# Nanobody substitutions against a cupin-superfamily protein

The target is a predicted enzyme of the cupin superfamily from Serpentinimonas maccroryi, possibly a single domain of it.

Target sequence: MSEHDLFRFGPLPSGEPELSRPRRDRRIAGLPLRQTWDLLDAPLQGARTFSTGLWRCEVGEWAIAFGPTEREVFTVLEGRCRIRRDDGSHVEAGPGQTIHIPPGFTGSFQVLEAVLKVYVIVE

The binder is a 120-residue nanobody, numbered sequentially along its chain rather than by an antibody scheme.

Starting sequence: EVQLVESGGGLVQAGGSLRLSCAASGFTFSDHNMTWYRQAPGKEREWVAAIKPDGSANYADSVKGRFTISRDNSKNTVYLQMNSLKPEDTAVYYCNVMLVDPGVRLTLYWGQGTQVTVSS

The target site comprises a loop (R23 and D25 to G30), a strand (A63 to A65), a patch of strand and loop (R84 and D86 to S89), and loop residues T106 and G107. The binder meets it with its three variable loops, CDR1 to CDR3, and part of its framework.

Every structure and binding outcome here comes from computation, not experiment. Substitutions are always in the binder, and each design is made from and compared with the best one so far, called the parent sequence.

## CDR3 and its neighbours

Problem: What does L108V, in CDR3, do to predicted binding?

Solution: It is expected to hurt, so the parent sequence stays. Binder L108 forms a backbone-to-backbone hydrogen bond with target D25 and packs against target R26, I28 and A63. Valine keeps the bond and the R26 contact but loses I28 and A63, probably because it is a carbon shorter. Binder L106 also stops packing against target R26.

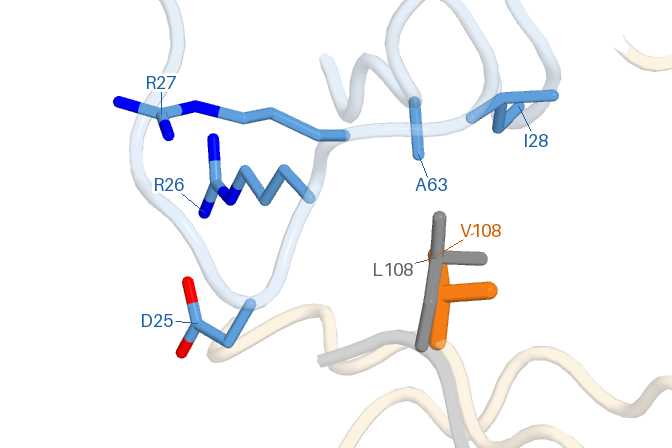
L108V beside target D25, R26, I28 and A63, with the old side chain gray, the new one orange and target residues blue. In every panel, a dashed line is a polar contact in that particular model; only those that persist from model to model count as bonds in the text.

Problem: How does the CDR3 combination L106N+T107M+L108Y fare?

Solution: It is a far poorer predicted binder and is dropped. In the parent sequence, binder L106 lies against target R26 and A63 to A65, T107 against target D25, and L108 against target R26, I28 and A63. The new design cannot be placed reliably on the target. Disturbing both leucines is a plausible cause, but no substitution is isolated.

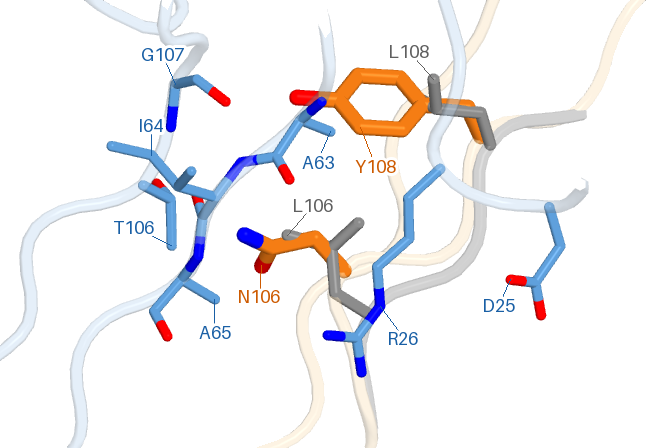
L106N and L108Y laid onto the earlier design's pose, near target D25, R26 and A63 to A65.

Problem: What follows from L106W+T107V in CDR3?

Solution: This is a better predicted binder and becomes the parent sequence. Tryptophan keeps the leucine's packing on target R26 and A63 to A65, and its backbone hydrogen bond to R26. It adds a hydrogen bond to the backbone of target A63, which fits a ring carrying an NH donor. Valine rests on target D25 as threonine did, while binder M98 leaves target G107. This comparison alone cannot divide the credit.

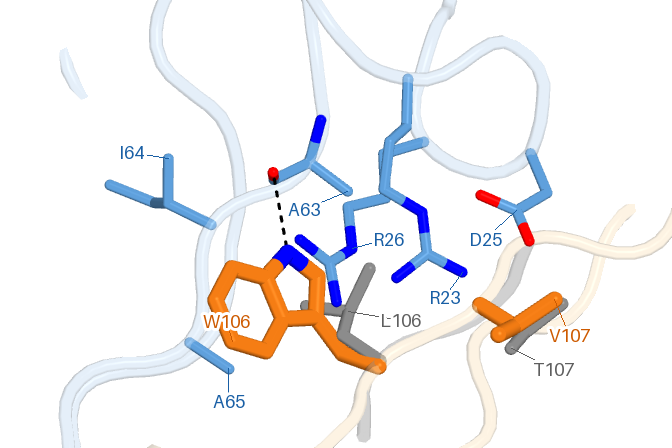
L106W and T107V with target D25, R26 and A63 to A65.

Problem: Does N33Y+M98Y+L108N, spanning CDR1 and CDR3, help or hurt?

Solution: It is expected to hurt greatly and is not kept. Binder N33 hydrogen-bonds to the backbone of target D86, M98 packs on target A63 and A65, and L108 reaches target I28. No trustworthy binding arrangement emerges after the changes. Crowding by the tyrosines or a polar amide in leucine's place could each contribute.

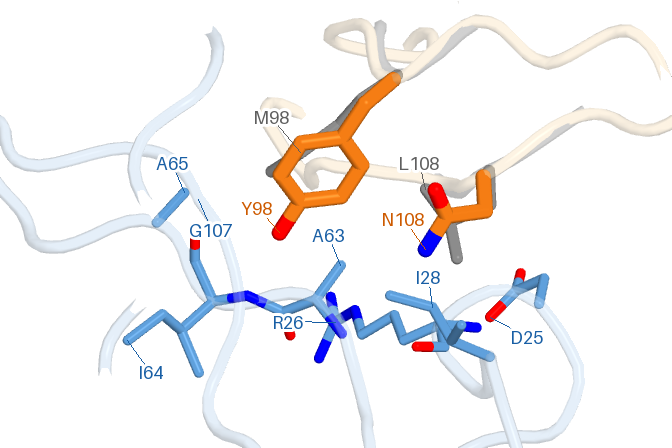
M98Y and L108N laid onto the earlier design's pose, near target I28 and A63 to A65.

Problem: How does G103E+R105Q+L108G, all in CDR3, compare?

Solution: It is a much poorer predicted binder, and the parent sequence stands. Binder G103 has no steady target contact and R105 only grazes target R26, whereas L108 is well packed. The variant's position on the target is uncertain. Removing the leucine side chain is the natural suspect, though the other substitutions may matter.

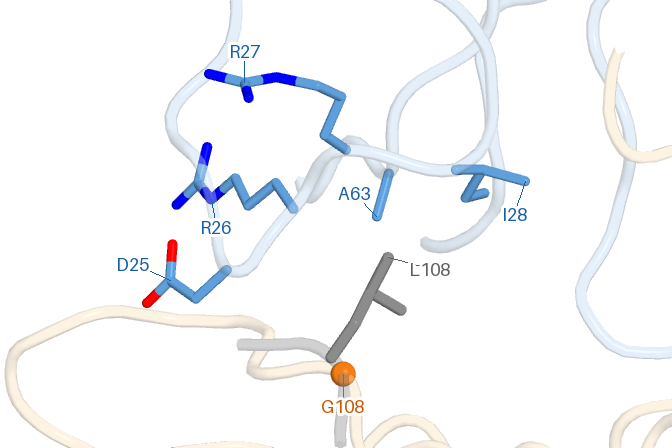
L108G beside target D25 to I28 and A63.

Problem: What is expected of V100D+R105N+L108I in CDR3?

Solution: The combination is expected to hurt badly and is discarded. Isoleucine keeps the leucine's contacts, and N105 gains backbone hydrogen bonds to target R23 and R26. However, D100 loses valine's light touch on target A65 and T106. Binder W106 also loses its packing on target R26 and A63 and its bond to A63, while picking up target T106. A shifted loop may outweigh the new bonds, but the responsible substitution is unclear.

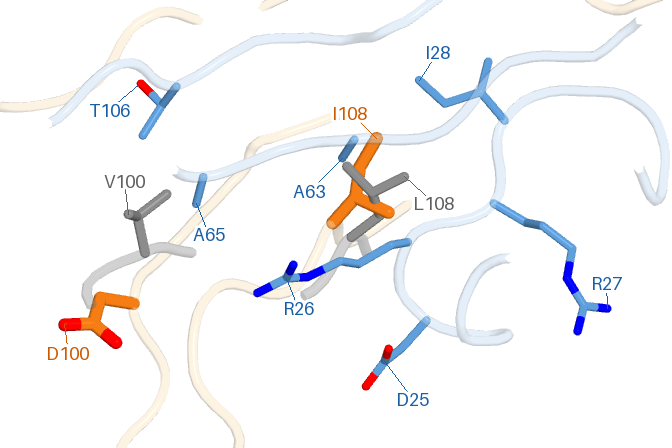
L108I and V100D with target R26, I28, A63, A65 and T106.

Problem: What happens with W106L alone?

Solution: The design is a poorer predicted binder, so tryptophan stays. Leucine packs on the same target residues but cannot donate a side-chain hydrogen bond to the A63 backbone. Binder M98 trades target A63 for G107, and binder V107 loses target D25. This isolates a benefit of tryptophan, probably from both its bond and its bulk.

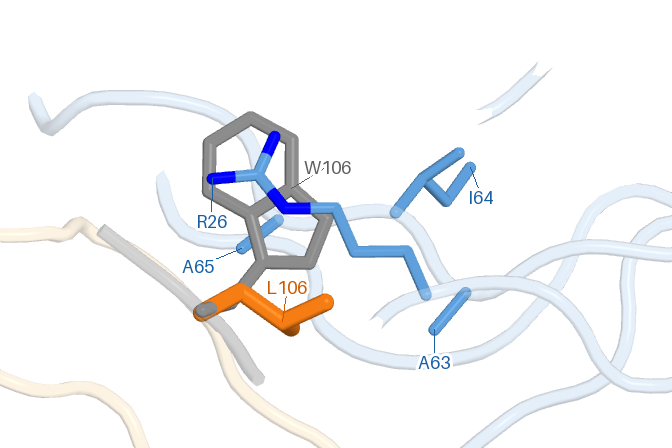
W106L beside target R26 and A63 to A65.

Problem: How does L108S fare by itself?

Solution: It is a far poorer predicted binder and is set aside. Leucine packs against target R26, I28 and A63, but with small, polar serine no dependable complex is modelled. Together with the milder loss from valine, this suggests that the position needs a nonpolar side chain of sufficient reach.

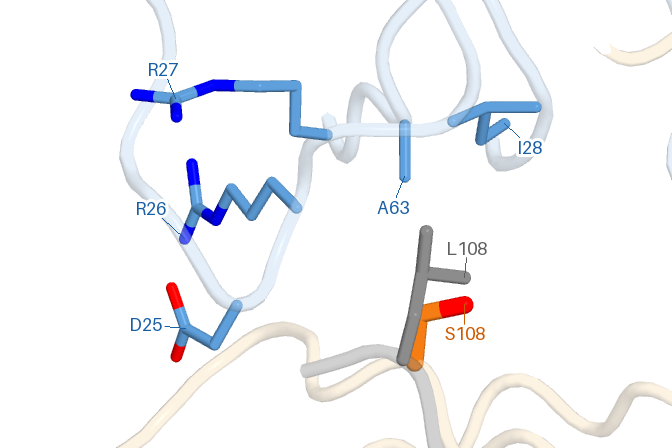
L108S beside target D25 to I28 and A63.

## Charged and exposed positions in CDR2 and CDR3

Problem: What does the CDR3 charge reversal R105E do?

Solution: It is expected to help greatly and joins the parent sequence. Binder R105 only skims target R26, placing a positive charge beside an arginine-rich loop. Glutamate instead forms salt bridges with target R23 and R26. It also lies near the like-charged target D25, but attraction to the arginines apparently outweighs that repulsion.

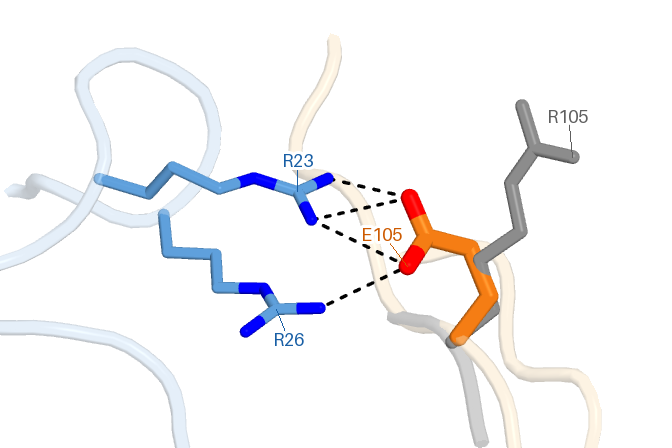
R105E with target R23 and R26.

Problem: What does the CDR2 charge reversal K52D do?

Solution: It is expected to hurt greatly, so lysine is retained. Binder K52 packs against target D87 and forms a salt bridge with it. Aspartate makes no steady target contact, presumably because it is shorter and shares the charge of D87.

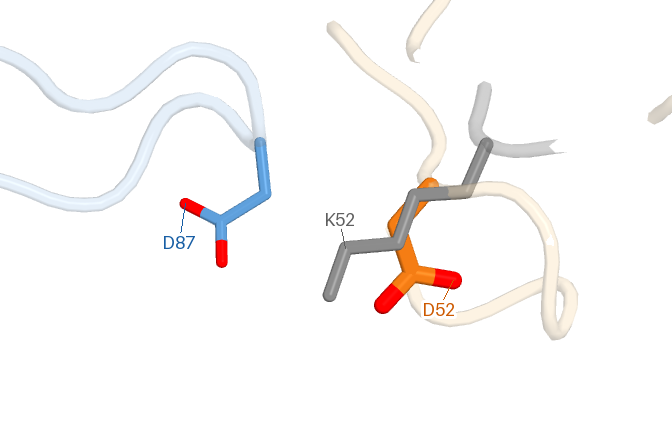
K52D with target D87.

Problem: How does S56G+D101Y+V104A, across CDR2 and CDR3, compare?

Solution: It is a better predicted binder, and all three substitutions enter the parent sequence. None of the old residues holds a steady target contact, and of the new ones only A104 brushes target R26. Elsewhere, binder M98 gains target A65 and binder V100 loses target T106. These contacts do not explain the gain, and no single substitution can be credited.

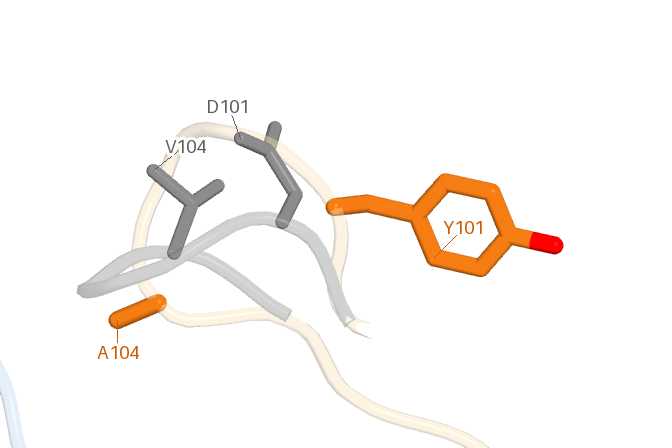
V104A and D101Y, with no target residue close enough to be drawn.

## CDR3 beside the target's loop and strand

Problem: What is the effect of E105R+W106L?

Solution: The pair makes a poorer predicted binder and is not adopted. Arginine gives up the salt bridges to target R23 and R26, and leucine gives up the hydrogen bond to target A63. Binder M98 moves from target A65 to G107, and binder V107 loses target D25. The direction agrees with the single substitutions at both positions.

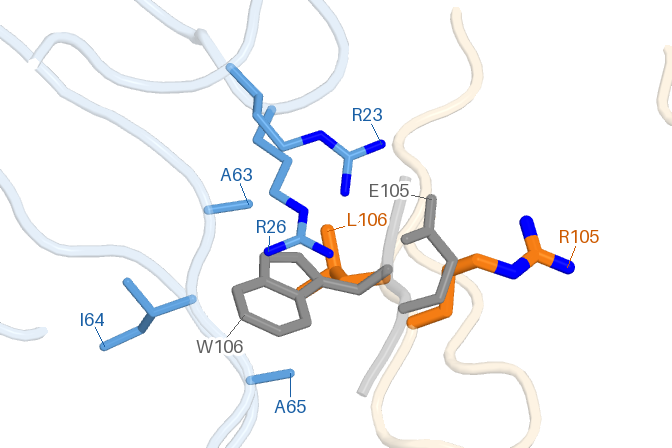
W106L and E105R with target R23, R26 and A63 to A65.

Problem: What does W106L do in the present parent sequence, which carries E105?

Solution: It is again expected to hurt, and W106 remains. The hydrogen bond to the target A63 backbone disappears, and binder M98 exchanges target A63 and A65 for G107. Tryptophan's advantage therefore holds in both backgrounds, and may include keeping M98 against the strand.

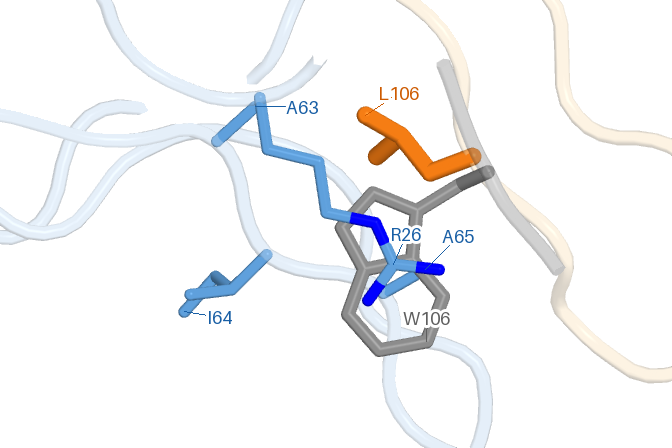
W106L beside target R26 and A63 to A65.

Problem: How does V107P+L108F fare?

Solution: It is a much poorer predicted binder and is dropped. Proline loses valine's contact with target D25. Phenylalanine still packs on target R26, I28 and A63, but the backbone bond to D25 is gone. Binder W106 loses its bond to target A63, and M98 leaves the strand. Proline's rigidity or the ring's bulk could be displacing the loop.

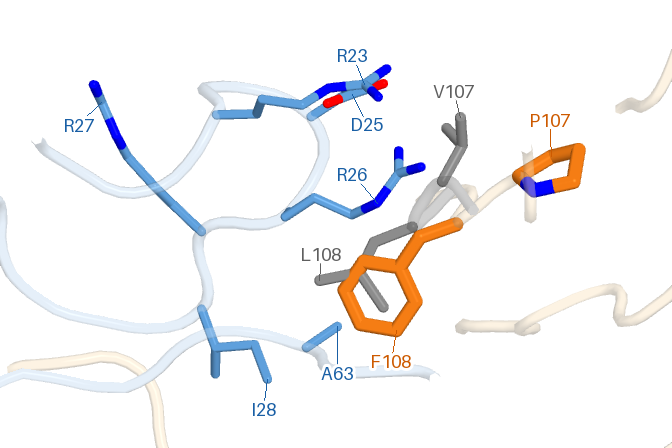
L108F and V107P with target D25, R26, I28 and A63.

## CDR1 and CDR2 together with CDR3

Problem: What comes of N33L+M98N+L108T?

Solution: These substitutions are expected to hurt severely and are not carried forward. Binder N33 hydrogen-bonds to target D86, M98 packs on target A63, A65 and T106, and L108 contacts target R26, I28 and A63. The variant yields no credible placement. It removes a polar side chain from a hydrogen-bonding position and makes two packing positions polar, so several causes are possible.

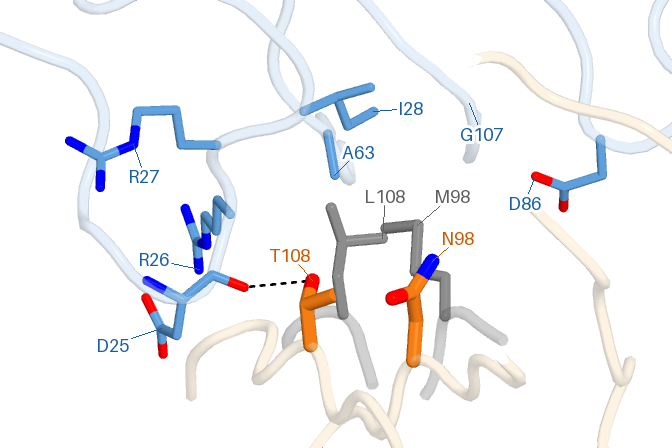
L108T and M98N with target R26, I28, A63, D86 and G107.

Problem: Does T35Y+E105F, in CDR1 and CDR3, help or hurt?

Solution: It is a far poorer predicted binder, leaving the parent sequence unchanged. Threonine scarcely reaches target D86, whereas tyrosine packs on it and hydrogen-bonds to its backbone. Phenylalanine, however, only grazes target R23 and R26, and binder M98 loses target T106. The missing salt bridges probably dominate, although T35Y is not tested alone.

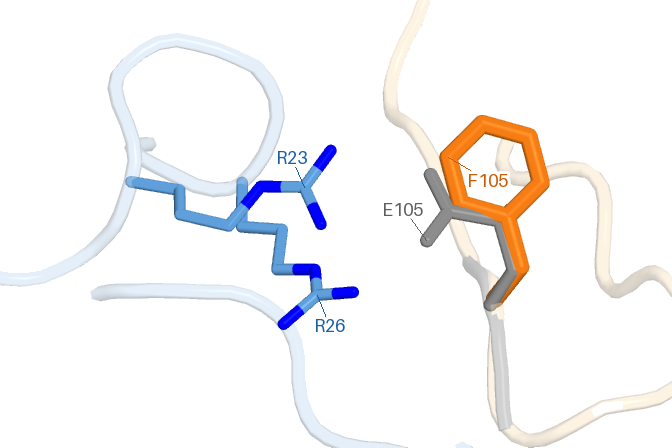
E105F with target R23 and R26.

Problem: How does A50L+E105Q, in CDR2 and CDR3, compare?

Solution: It is expected to hurt substantially and is discarded. Leucine packs on target D87 as alanine does. Glutamine resembles glutamate in shape but is neutral, and offers a hydrogen bond to target R23 in place of the salt bridges. Binder N33 and M98 also lose packing on target D86 and A65, respectively. Lost charge is a likely cause, though the larger leucine may contribute.

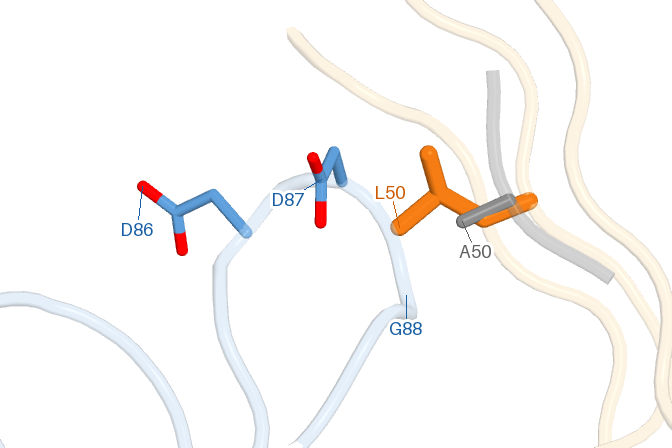
A50L beside target D86 to G88.

Problem: What is the outcome of E105Y+L108R?

Solution: The design is a far poorer predicted binder, so the parent sequence holds. Tyrosine removes the charge that pairs with target R23 and R26, while arginine brings a positive charge to the packing position beside target R26 and I28. No reliable arrangement is found, and either substitution could be responsible.

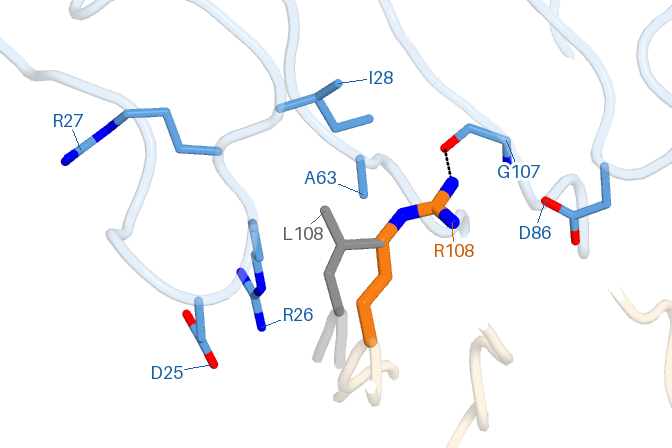
L108R beside target D25 to I28 and A63.

## The resulting interface

The best design carries S56G+D101Y+V104A+R105E+L106W+T107V. It is a far better predicted binder than the starting sequence, and its interface is modelled with confidence.

Final sequence: EVQLVESGGGLVQAGGSLRLSCAASGFTFSDHNMTWYRQAPGKEREWVAAIKPDGGANYADSVKGRFTISRDNSKNTVYLQMNSLKPEDTAVYYCNVMLVYPGAEWVLYWGQGTQVTVSS

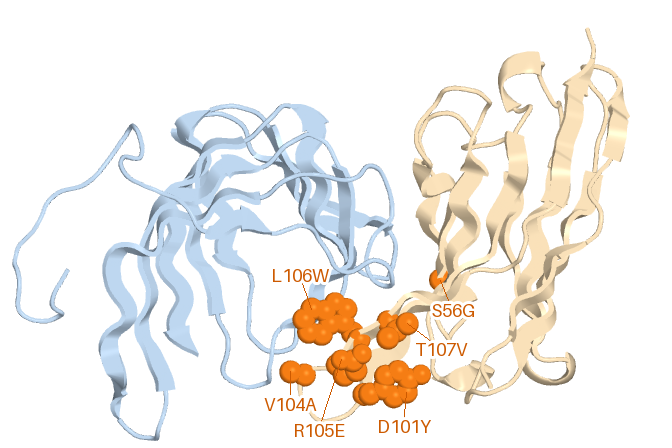
The whole final complex, with the target pale blue, the binder pale orange and side chains that differ from the start as orange spheres.

## What the target wants from a binder

The predictions favor opposite charges at two places: glutamate at binder 105 for target R23 and R26, and lysine at binder 52 for target D87. They favor tryptophan at binder 106, lying along target A63 to A65 and hydrogen-bonding to the backbone there. At binder 108 they favor leucine, which reaches target I28 and A63 while its backbone pairs with target D25. Single substitutions support each of these choices.

Binder N33, M98 and V107 also make contacts, but change only in combinations, so their requirements are less certain. Framework Y37 and W110 on target I28, W47 on target R84 and G88, and CDR2 N58 on target D87 persist from the start and are untested.

The predictions argue against a short or polar side chain at binder 108, an acid at 52, giving up the negative charge at 105, and replacing tryptophan with leucine at 106. New hydrogen bonds elsewhere do not rescue the designs that disturb these contacts.